Designing a minibinder against an unannotated Actinomycetes protein

The starting design is a helical minibinder of 94 residues, set against an unannotated protein from an Actinomycetes bacterium. The target sequence may be just one domain of that protein.

Target sequence: MQIRKLKNGAVVLDDSYNANPASMRAALETLLTFSGARRVAFCGLMAELAEPSEDHLAIALLAKQNQIELVAIETDLYGVRPINFSQARQVLAELSEGDLVLVKGSKVAGLVGLCEGL

Starting binder: SEYEEFDEDLDEEQIKKAKKIVKAMKKAYKEEMKKLSKKERKKFIKYLIMVTKYVVLLAFALGQPNISPEDVAKKVKKRNPNVKDAIDYLDDDQ

Co-folded model of the target and the binder:
Amino acid sequence: MQIRKLKNGAVVLDDSYNANPASMRAALETLLTFSGARRVAFCGLMAELAEPSEDHLAIALLAKQNQIELVAIETDLYGVRPINFSQARQVLAELSEGDLVLVKGSKVAGLVGLCEGL
Amino acid sequence: SEYEEFDEDLDEEQIKKAKKIVKAMKKAYKEEMKKLSKKERKKFIKYLIMVTKYVVLLAFALGQPNISPEDVAKKVKKRNPNVKDAIDYLDDDQ
Repeated sequence: MQIRKLKNGAVVLDDSYNANPASMRAALETLLTFSGARRVAFCGLMAELAEPSEDHLAIALLAKQNQIELVAIETDLYGVRPINFSQARQVLAELSEGDLVLVKGSKVAGLVGLCEGL
Repeated sequence: SEYEEFDEDLDEEQIKKAKKIVKAMKKAYKEEMKKLSKKERKKFIKYLIMVTKYVVLLAFALGQPNISPEDVAKKVKKRNPNVKDAIDYLDDDQ
């Protein structure tokens, strides 16, 4: 788990090594504890779940109810149109100072290095 | 032992703040926690520790190391009034 400050000034909670519903909820809760201009969560697959569709949709609903923009990366389980890794880097690069960001997914989601060079 | 996760990710100053936040959250949820079984309470405390670790790391990164433990606890409880929802996301064993 790592905190990153991007060149554009956005502050990222980079937790791209694992994810489950509890840790995802805890990370989203953290974004809500602080004032920010935008709250954006870049979410990948949560692997090895007994009820993957229900669990991903619950996270998406939590984000929506709290005005956190959820960007789904390479999985449609969150119930929104996913984008790929390259597109997610473009969205990250367009953020600004005051933005609070989460990057989180299971290891197999391949999000390690998403913020590299940004 | 419940604070072992802090030792791996937080420095000494951050651990001190994190312990105060967990204490404030336990106080804010005191009546709700009394209604839980011992196993459920342990799971809920594990969730509170997870939230606290993330909050402390972000607070320090944002230049807000003096964030009030009581304010954090109030905000968390306002958004998470149902303790059972938090427990359902955790594994049964540690």

The binder's third helix, from Tyr47 to Leu62, lies along a target helix that includes Ala22, Ala26 and Thr30, and reaches the target's Phe34 and neighboring strands. Its fourth helix meets the target around Glu29 and Thr33, while its Tyr89 and Leu90 sit by the start of the target helix. All structures and outcomes here come from computer prediction, and real binding may differ.

Each round makes swaps in the parent, meaning the best design so far, and is judged against it.

Round 1: what does Y54E/V55L do to the binder's third helix?

Result: The pair is predicted to be harmful. The binder's Tyr54 lies against the target's Met1, Leu13, Ala26, Ala27 and Thr30 and hydrogen-bonds to Asp15. Glu54 finds hydrogen bonds to Thr30 and the Ala27 backbone, but leaves Ala26 and brings a negative charge close to Asp15. Leu55 keeps the valine's partners. Charge in a largely nonpolar site is the likelier problem, though the swaps are not separated.

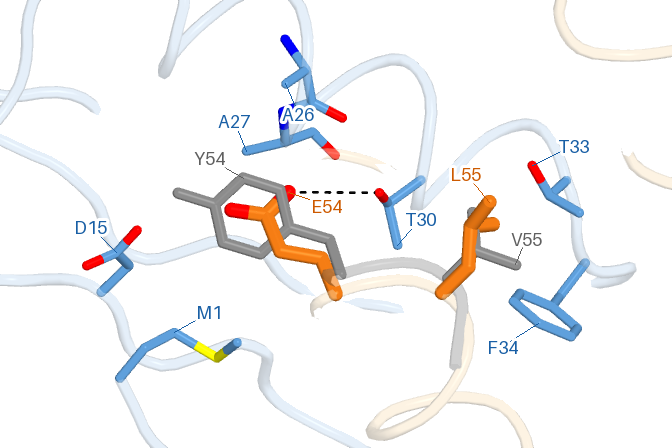
Y54E/V55L near the target's Asp15, Ala27 and Thr30, with old side chains in gray, new ones in orange and target residues in blue. The close-ups each come from a single predicted structure, whose polar contacts are dashed; the text counts only contacts that most of the models share.

Round 2: how does the design fare with L58E/I67F?

Result: It is expected to be a much weaker binder. Glu58 sits where the binder's leucine did, against the target's Thr30 and Phe34, and Phe67 only grazes Phe34, which the isoleucine met properly. Burying a carboxylate usually costs favorable interactions with water, so Glu58 is a plausible culprit, but the loop swap may contribute.

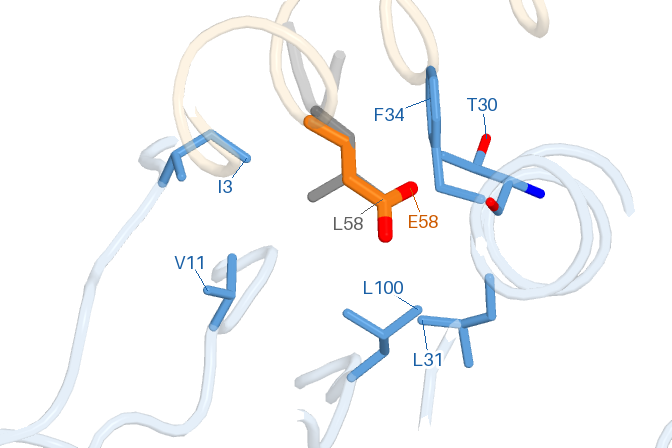
L58E among the target's Val11, Thr30, Leu31 and Phe34.

Round 3: what follows from shrinking two side chains with M50A/A59G?

Result: This is expected to hurt. The binder's Met50 covers the target's Ala22, Ser23 and Ala26, and alanine makes no lasting contact there. Gly59 nearly loses the target's Phe34, and glycine also tends to loosen a helix. Either change could account for the decline.

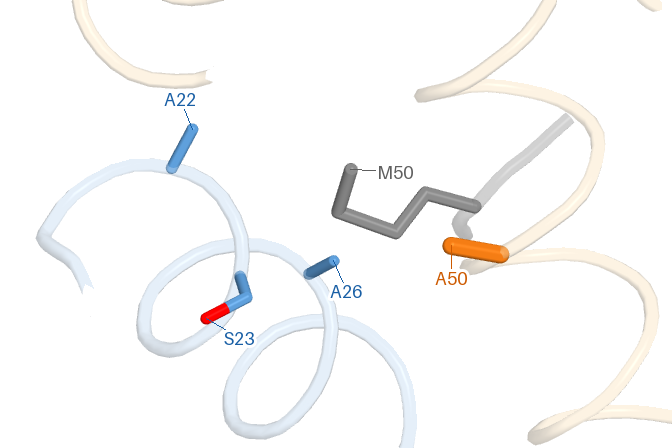
M50A opposite the target's Ala22, Ser23 and Ala26.

Round 4: what about V55Y/V76G, in the third and fourth helices?

Result: The combination is predicted to be harmful. The binder's Tyr55 keeps the target's Thr33 and Phe34 but gives up Thr30, and Gly76 drops the valine's contact with Glu29. The binder also loses its Arg79 salt bridge to Glu29 and its Lys75 hydrogen bond to the Thr33 backbone. Together, a bulky ring and a missing side chain may unsettle the fourth helix.

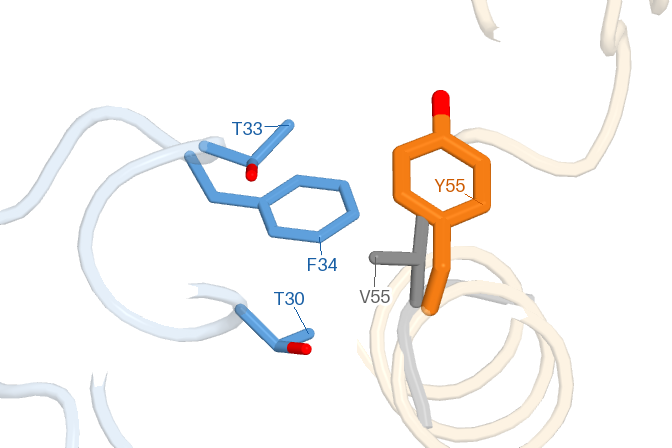
V55Y beside the target's Thr30, Thr33 and Phe34.

Round 5: what happens when N80D puts a charge in a binder loop?

Result: The swap is predicted to be harmless, with no clear gain. The binder's Asn80 hydrogen-bonds to the target's Glu29. Asp80 forms a salt bridge with the target's Arg25 instead, but remains close to the negative Glu29, so attraction and repulsion may cancel.

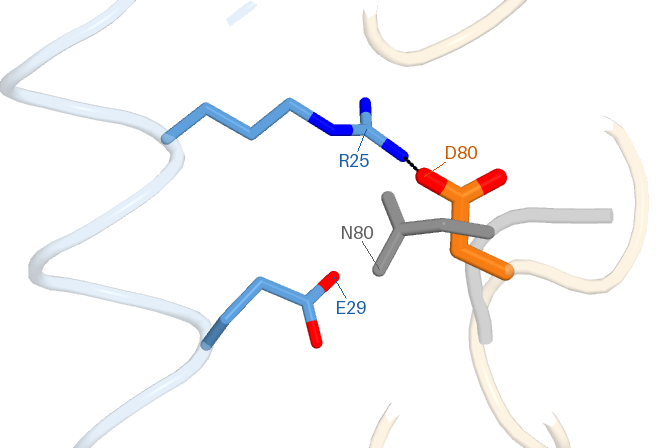
N80D with the target's Arg25 and Glu29.

Round 6: does the extra carbon of V55I matter?

Result: Little change is expected. The binder's Ile55 touches the target's Thr30, Thr33 and Phe34, just as valine does. Both are branched and nonpolar, and the site seems to accept either.

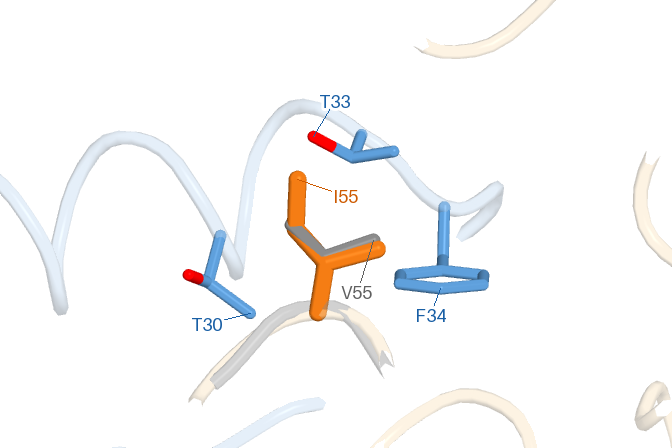
V55I facing the target's Thr30, Thr33 and Phe34.

Round 7: what is the effect of removing a side chain with L57G?

Result: The removal is predicted to be harmless. The binder's Leu57 rests against the target's Met1 and Ile3, which glycine hardly reaches. The binder's Asp9 and Lys53 now touch Met1, so they may compensate, or the leucine may contribute little to begin with.

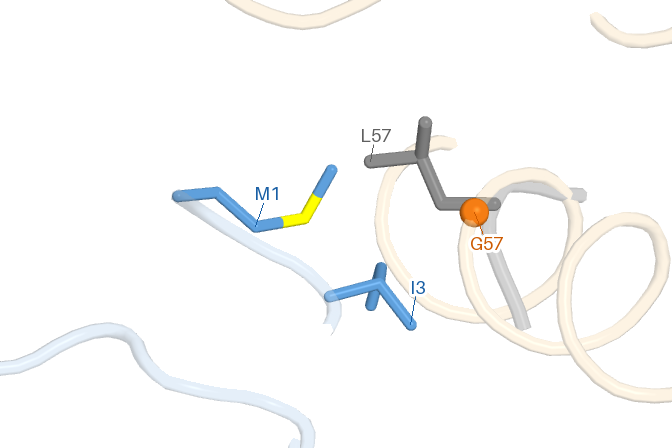
L57G next to the target's Met1 and Ile3.

Round 8: how does L58I, which trades leucine for its isomer, compare?

Result: The variant is expected to be a weaker binder. Its Ile58 still meets the target's Thr30 and Phe34, so the local contacts do not explain the drop, although the binder's Arg79 loses its salt bridge to Glu29. Isoleucine branches closer to the backbone, and this site may care about shape as well as greasiness.

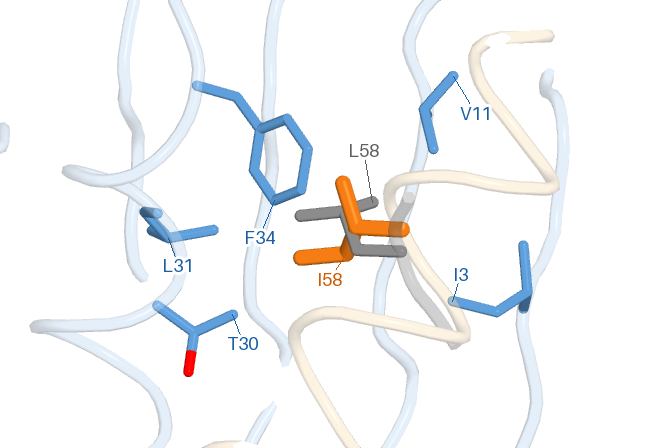
L58I with the target's Ile3, Val11, Thr30 and Phe34.

Round 9: what does Y89R do in the binder's fifth helix?

Result: It is expected neither to help nor to hurt. The binder's Tyr89 touches the target's Pro21, Ala22 and Arg25 and hydrogen-bonds to Arg25. Arg89 stays only with Arg25, placing two positive charges together. The contacts look poorer and do not explain the even outcome, though the tyrosine may be adding little.

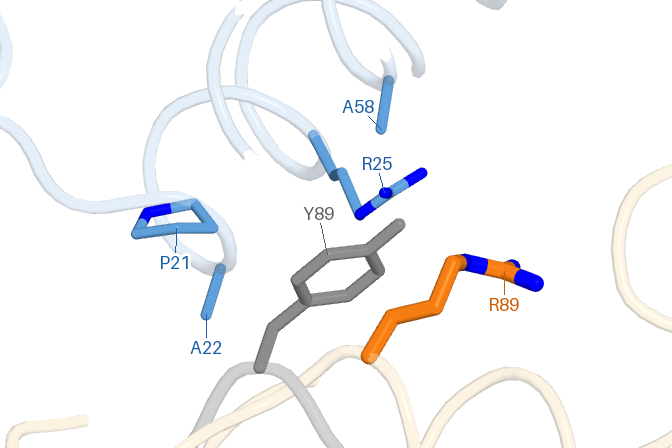
Y89R near the target's Pro21, Ala22 and Arg25.

Round 10: how does the loop respond to a nonpolar residue, with N80I?

Result: This swap is predicted to be harmless. The binder's Ile80 leans against the target's Glu29 where asparagine made a hydrogen bond. Asparagine, aspartate and isoleucine all fare alike, suggesting that this bond is dispensable.

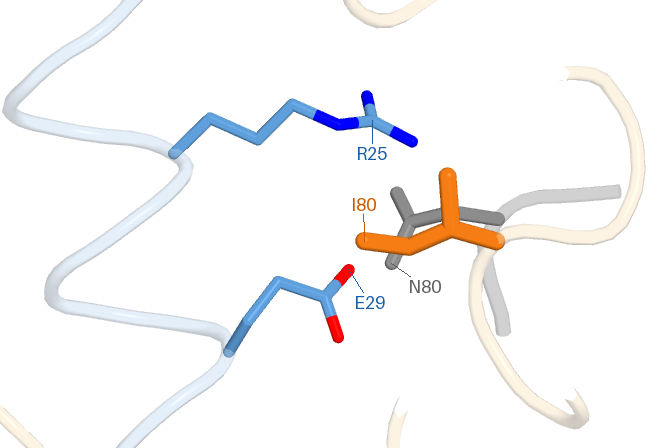
N80I beside the target's Arg25 and Glu29.

Round 11: what comes of Y47F/L62A, at opposite ends of the third helix's contact face?

Result: The pair is expected to hurt badly. The binder's Phe47 keeps the tyrosine's contacts with the target's Arg25 and Ala26. Ala62, however, falls short of Val11, Phe34 and Leu100, the hydrophobic target cluster that Leu62 occupies. The binder's Arg79 also loses a hydrogen bond to Thr33. The vacated cluster is the likelier cause, but neither swap is tested alone.

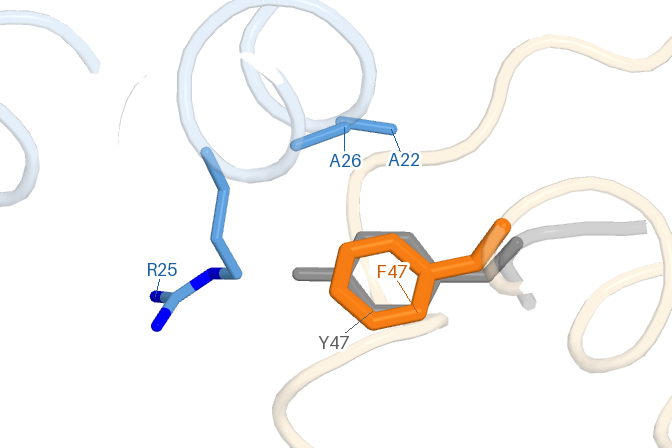
Y47F by the target's Ala22, Arg25 and Ala26.

Round 12: what does Y89L make of the site by the start of the target helix?

Result: The swap is predicted to be helpful, and this design becomes the parent. The binder's Leu89 keeps the target's Pro21, Ala22 and Arg25 while giving up the hydrogen bond to Arg25. Proline, alanine and the stem of arginine offer a small nonpolar surface, which a compact leucine may fit better than either tyrosine or arginine.

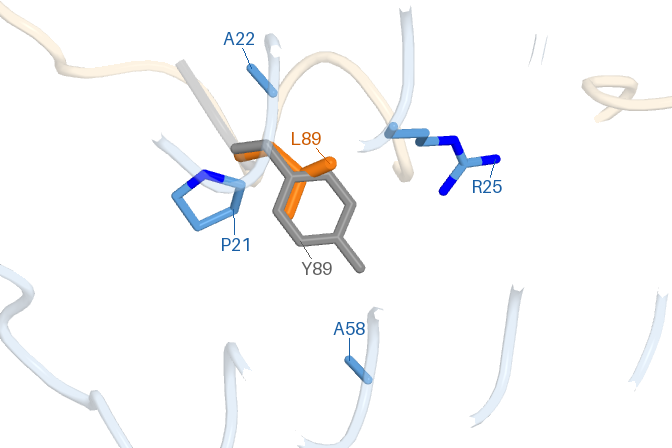
Y89L against the target's Pro21, Ala22 and Arg25.

Round 13: how does V55I behave alongside Leu89?

Result: It is again predicted to be harmless. In this parent the binder's Val55 touches the target's Thr30 and Phe34, and isoleucine adds Thr33. Meanwhile the binder's Lys53 lets go of the target's Met1, and there is no net benefit.

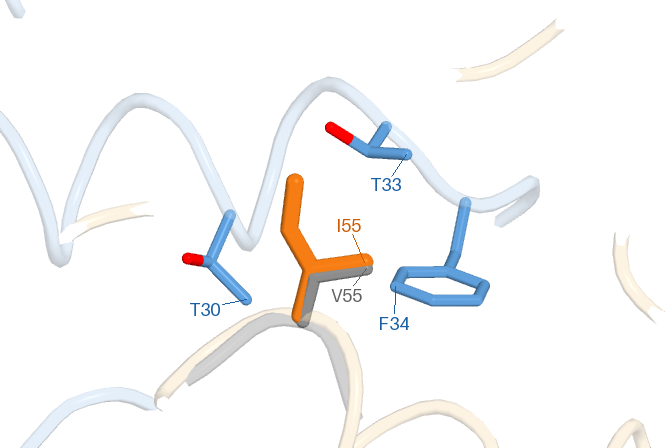
V55I in the Leu89 parent, with the target's Thr30, Thr33 and Phe34.

Round 14: what is the outcome of Y54M/L90V?

Result: This design is expected to be a stronger binder, and both swaps are carried forward. The binder's Met54 retains the target's Met1, Leu13, Ala26, Ala27 and Thr30, without the hydrogen bonds that this parent's tyrosine makes to Asp15 and Lys104. Val90 has only a faint contact with the target's Ala22, where leucine sat closely. Flexible, nonpolar methionine may settle into its pocket better than a rigid ring, though the credit cannot be divided between the swaps.

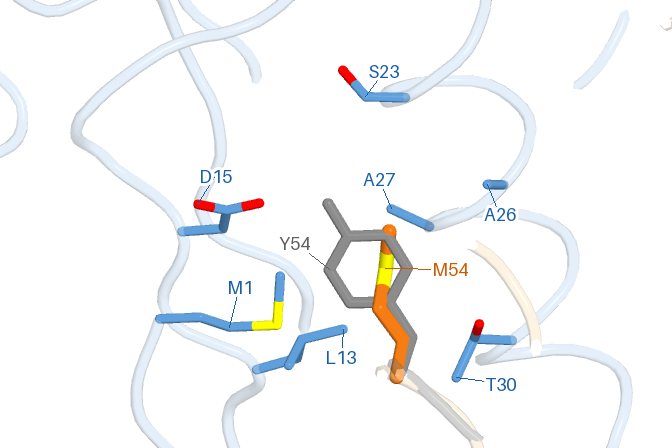
Y54M amid the target's Met1, Leu13, Asp15, Ala26, Ala27 and Thr30.

Round 15: what does added bulk from A61V do?

Result: It is expected to make little difference. The binder's Val61 touches the target's Ile3, as alanine does, while its Leu57 loses the target's Met1. The larger side chain fits but finds no new partner.

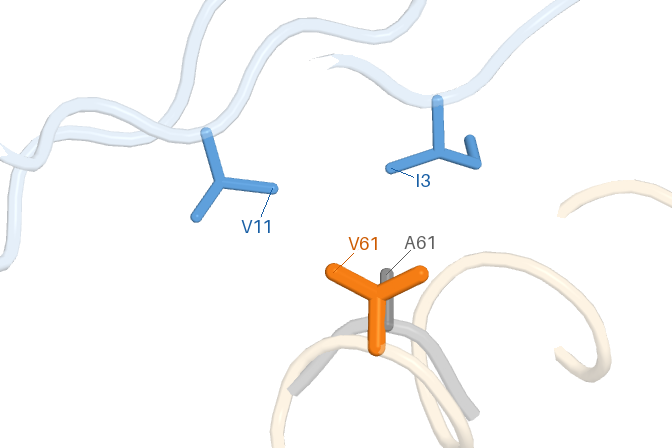
A61V near the target's Ile3 and Val11.

Round 16: how does Q64E play out in the loop after the third helix?

Result: The swap is predicted to be harmless. The binder's Gln64 rests against the target's Phe34 in this parent, and glutamate only brushes it. This position probably lies at the rim, where a charge can stay in water.

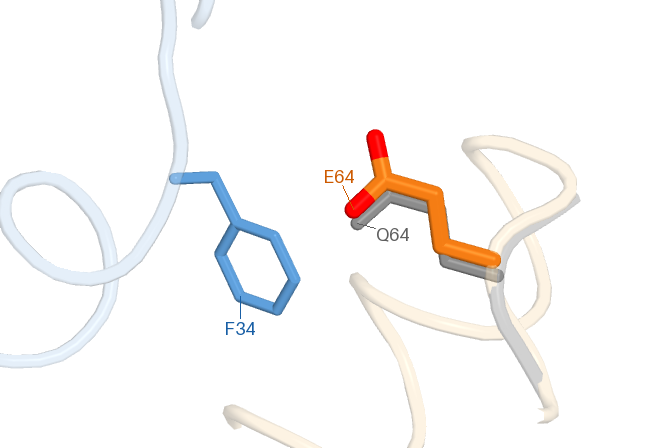
Q64E beside the target's Phe34.

Round 17: what changes with K75Y in the fourth helix?

Result: Binding is expected to stay about the same. The binder's Lys75 hydrogen-bonds to the backbone of the target's Thr33, whereas tyrosine scarcely meets that residue. The bond appears to be worth little, perhaps because water can replace it.

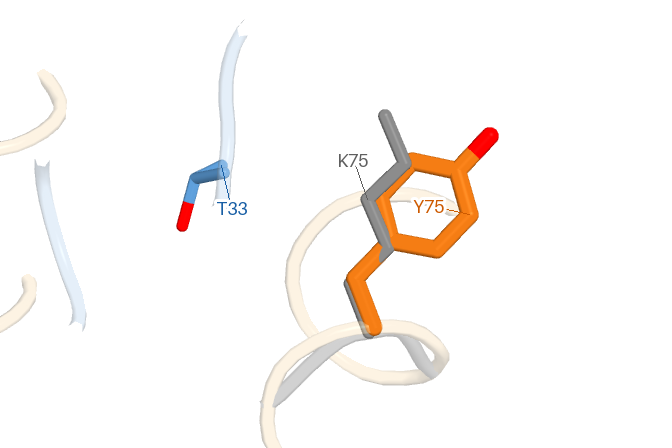
K75Y next to the target's Thr33.

Round 18: what does the shorter, branched side chain of M54V do?

Result: It is predicted to be very harmful. The binder's Val54 still touches the target's Met1 and Leu13 but loses Ala26, Ala27 and Thr30. The whole binder shifts, with its Tyr47 leaving the target's Arg25 and Ala26 and its Met50 leaving Ala22. Being nonpolar is apparently not enough here, and the side chain seems to need the length to span the pocket.

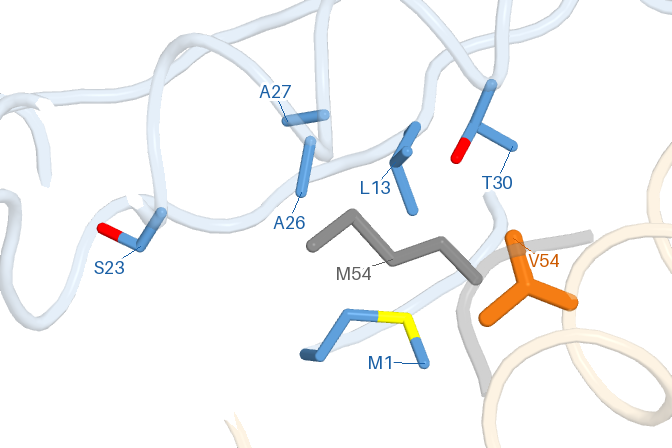
M54V with the target's Met1, Leu13, Ala26, Ala27 and Thr30.

The best design overall is the one from round 14, which carries Y54M/Y89L/L90V. It is expected to be a much stronger binder than the starting design, and its interface is predicted with confidence.

Final binder: SEYEEFDEDLDEEQIKKAKKIVKAMKKAYKEEMKKLSKKERKKFIKYLIMVTKMVVLLAFALGQPNISPEDVAKKVKKRNPNVKDAIDLVDDDQ

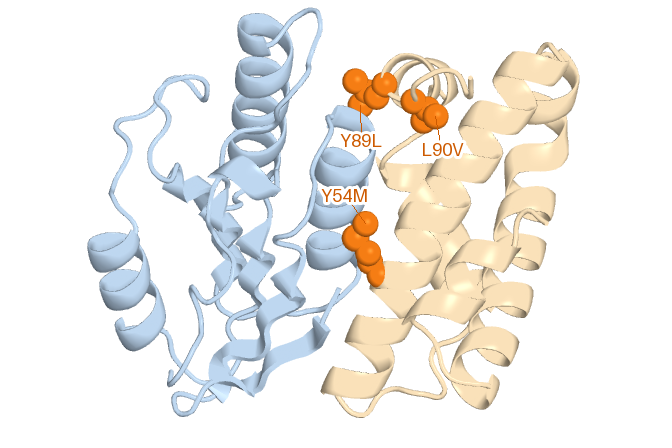
The final complex, with the target in pale blue, the binder in pale orange and the side chains changed by Y54M/Y89L/L90V as orange spheres.

For this target, the predictions favor a nonpolar stripe along the binder's third helix. Position 54 does best with a long, uncharged side chain, methionine in the best design, bridging the target's Met1 and Leu13 to Ala26, Ala27 and Thr30. Position 58 prefers leucine, even over isoleucine, against the target's Thr30 and Phe34, and position 55 takes valine or isoleucine. On the evidence of paired swaps, it also seems wise to keep Leu62 in the target's Val11, Phe34 and Leu100 cluster, along with the binder's Met50, Ala59, Ile67 and Val76. Outside that helix, the predictions favor leucine at 89, against the target's Pro21, Ala22 and Arg25.

Binder positions 57, 61, 64, 75 and 80 tolerate the swaps tried, and several individual hydrogen bonds appear dispensable. The binder's Arg79 is never swapped, but its salt bridge to the target's Glu29 disappears in some designs predicted to be weaker and may be worth preserving. The predictions argue against a short side chain at 54 and, less directly, against negative charge at 54 or 58, a bulky ring at 55, and trimming the side chains that cover the target's nonpolar surface around Ala22 and Phe34.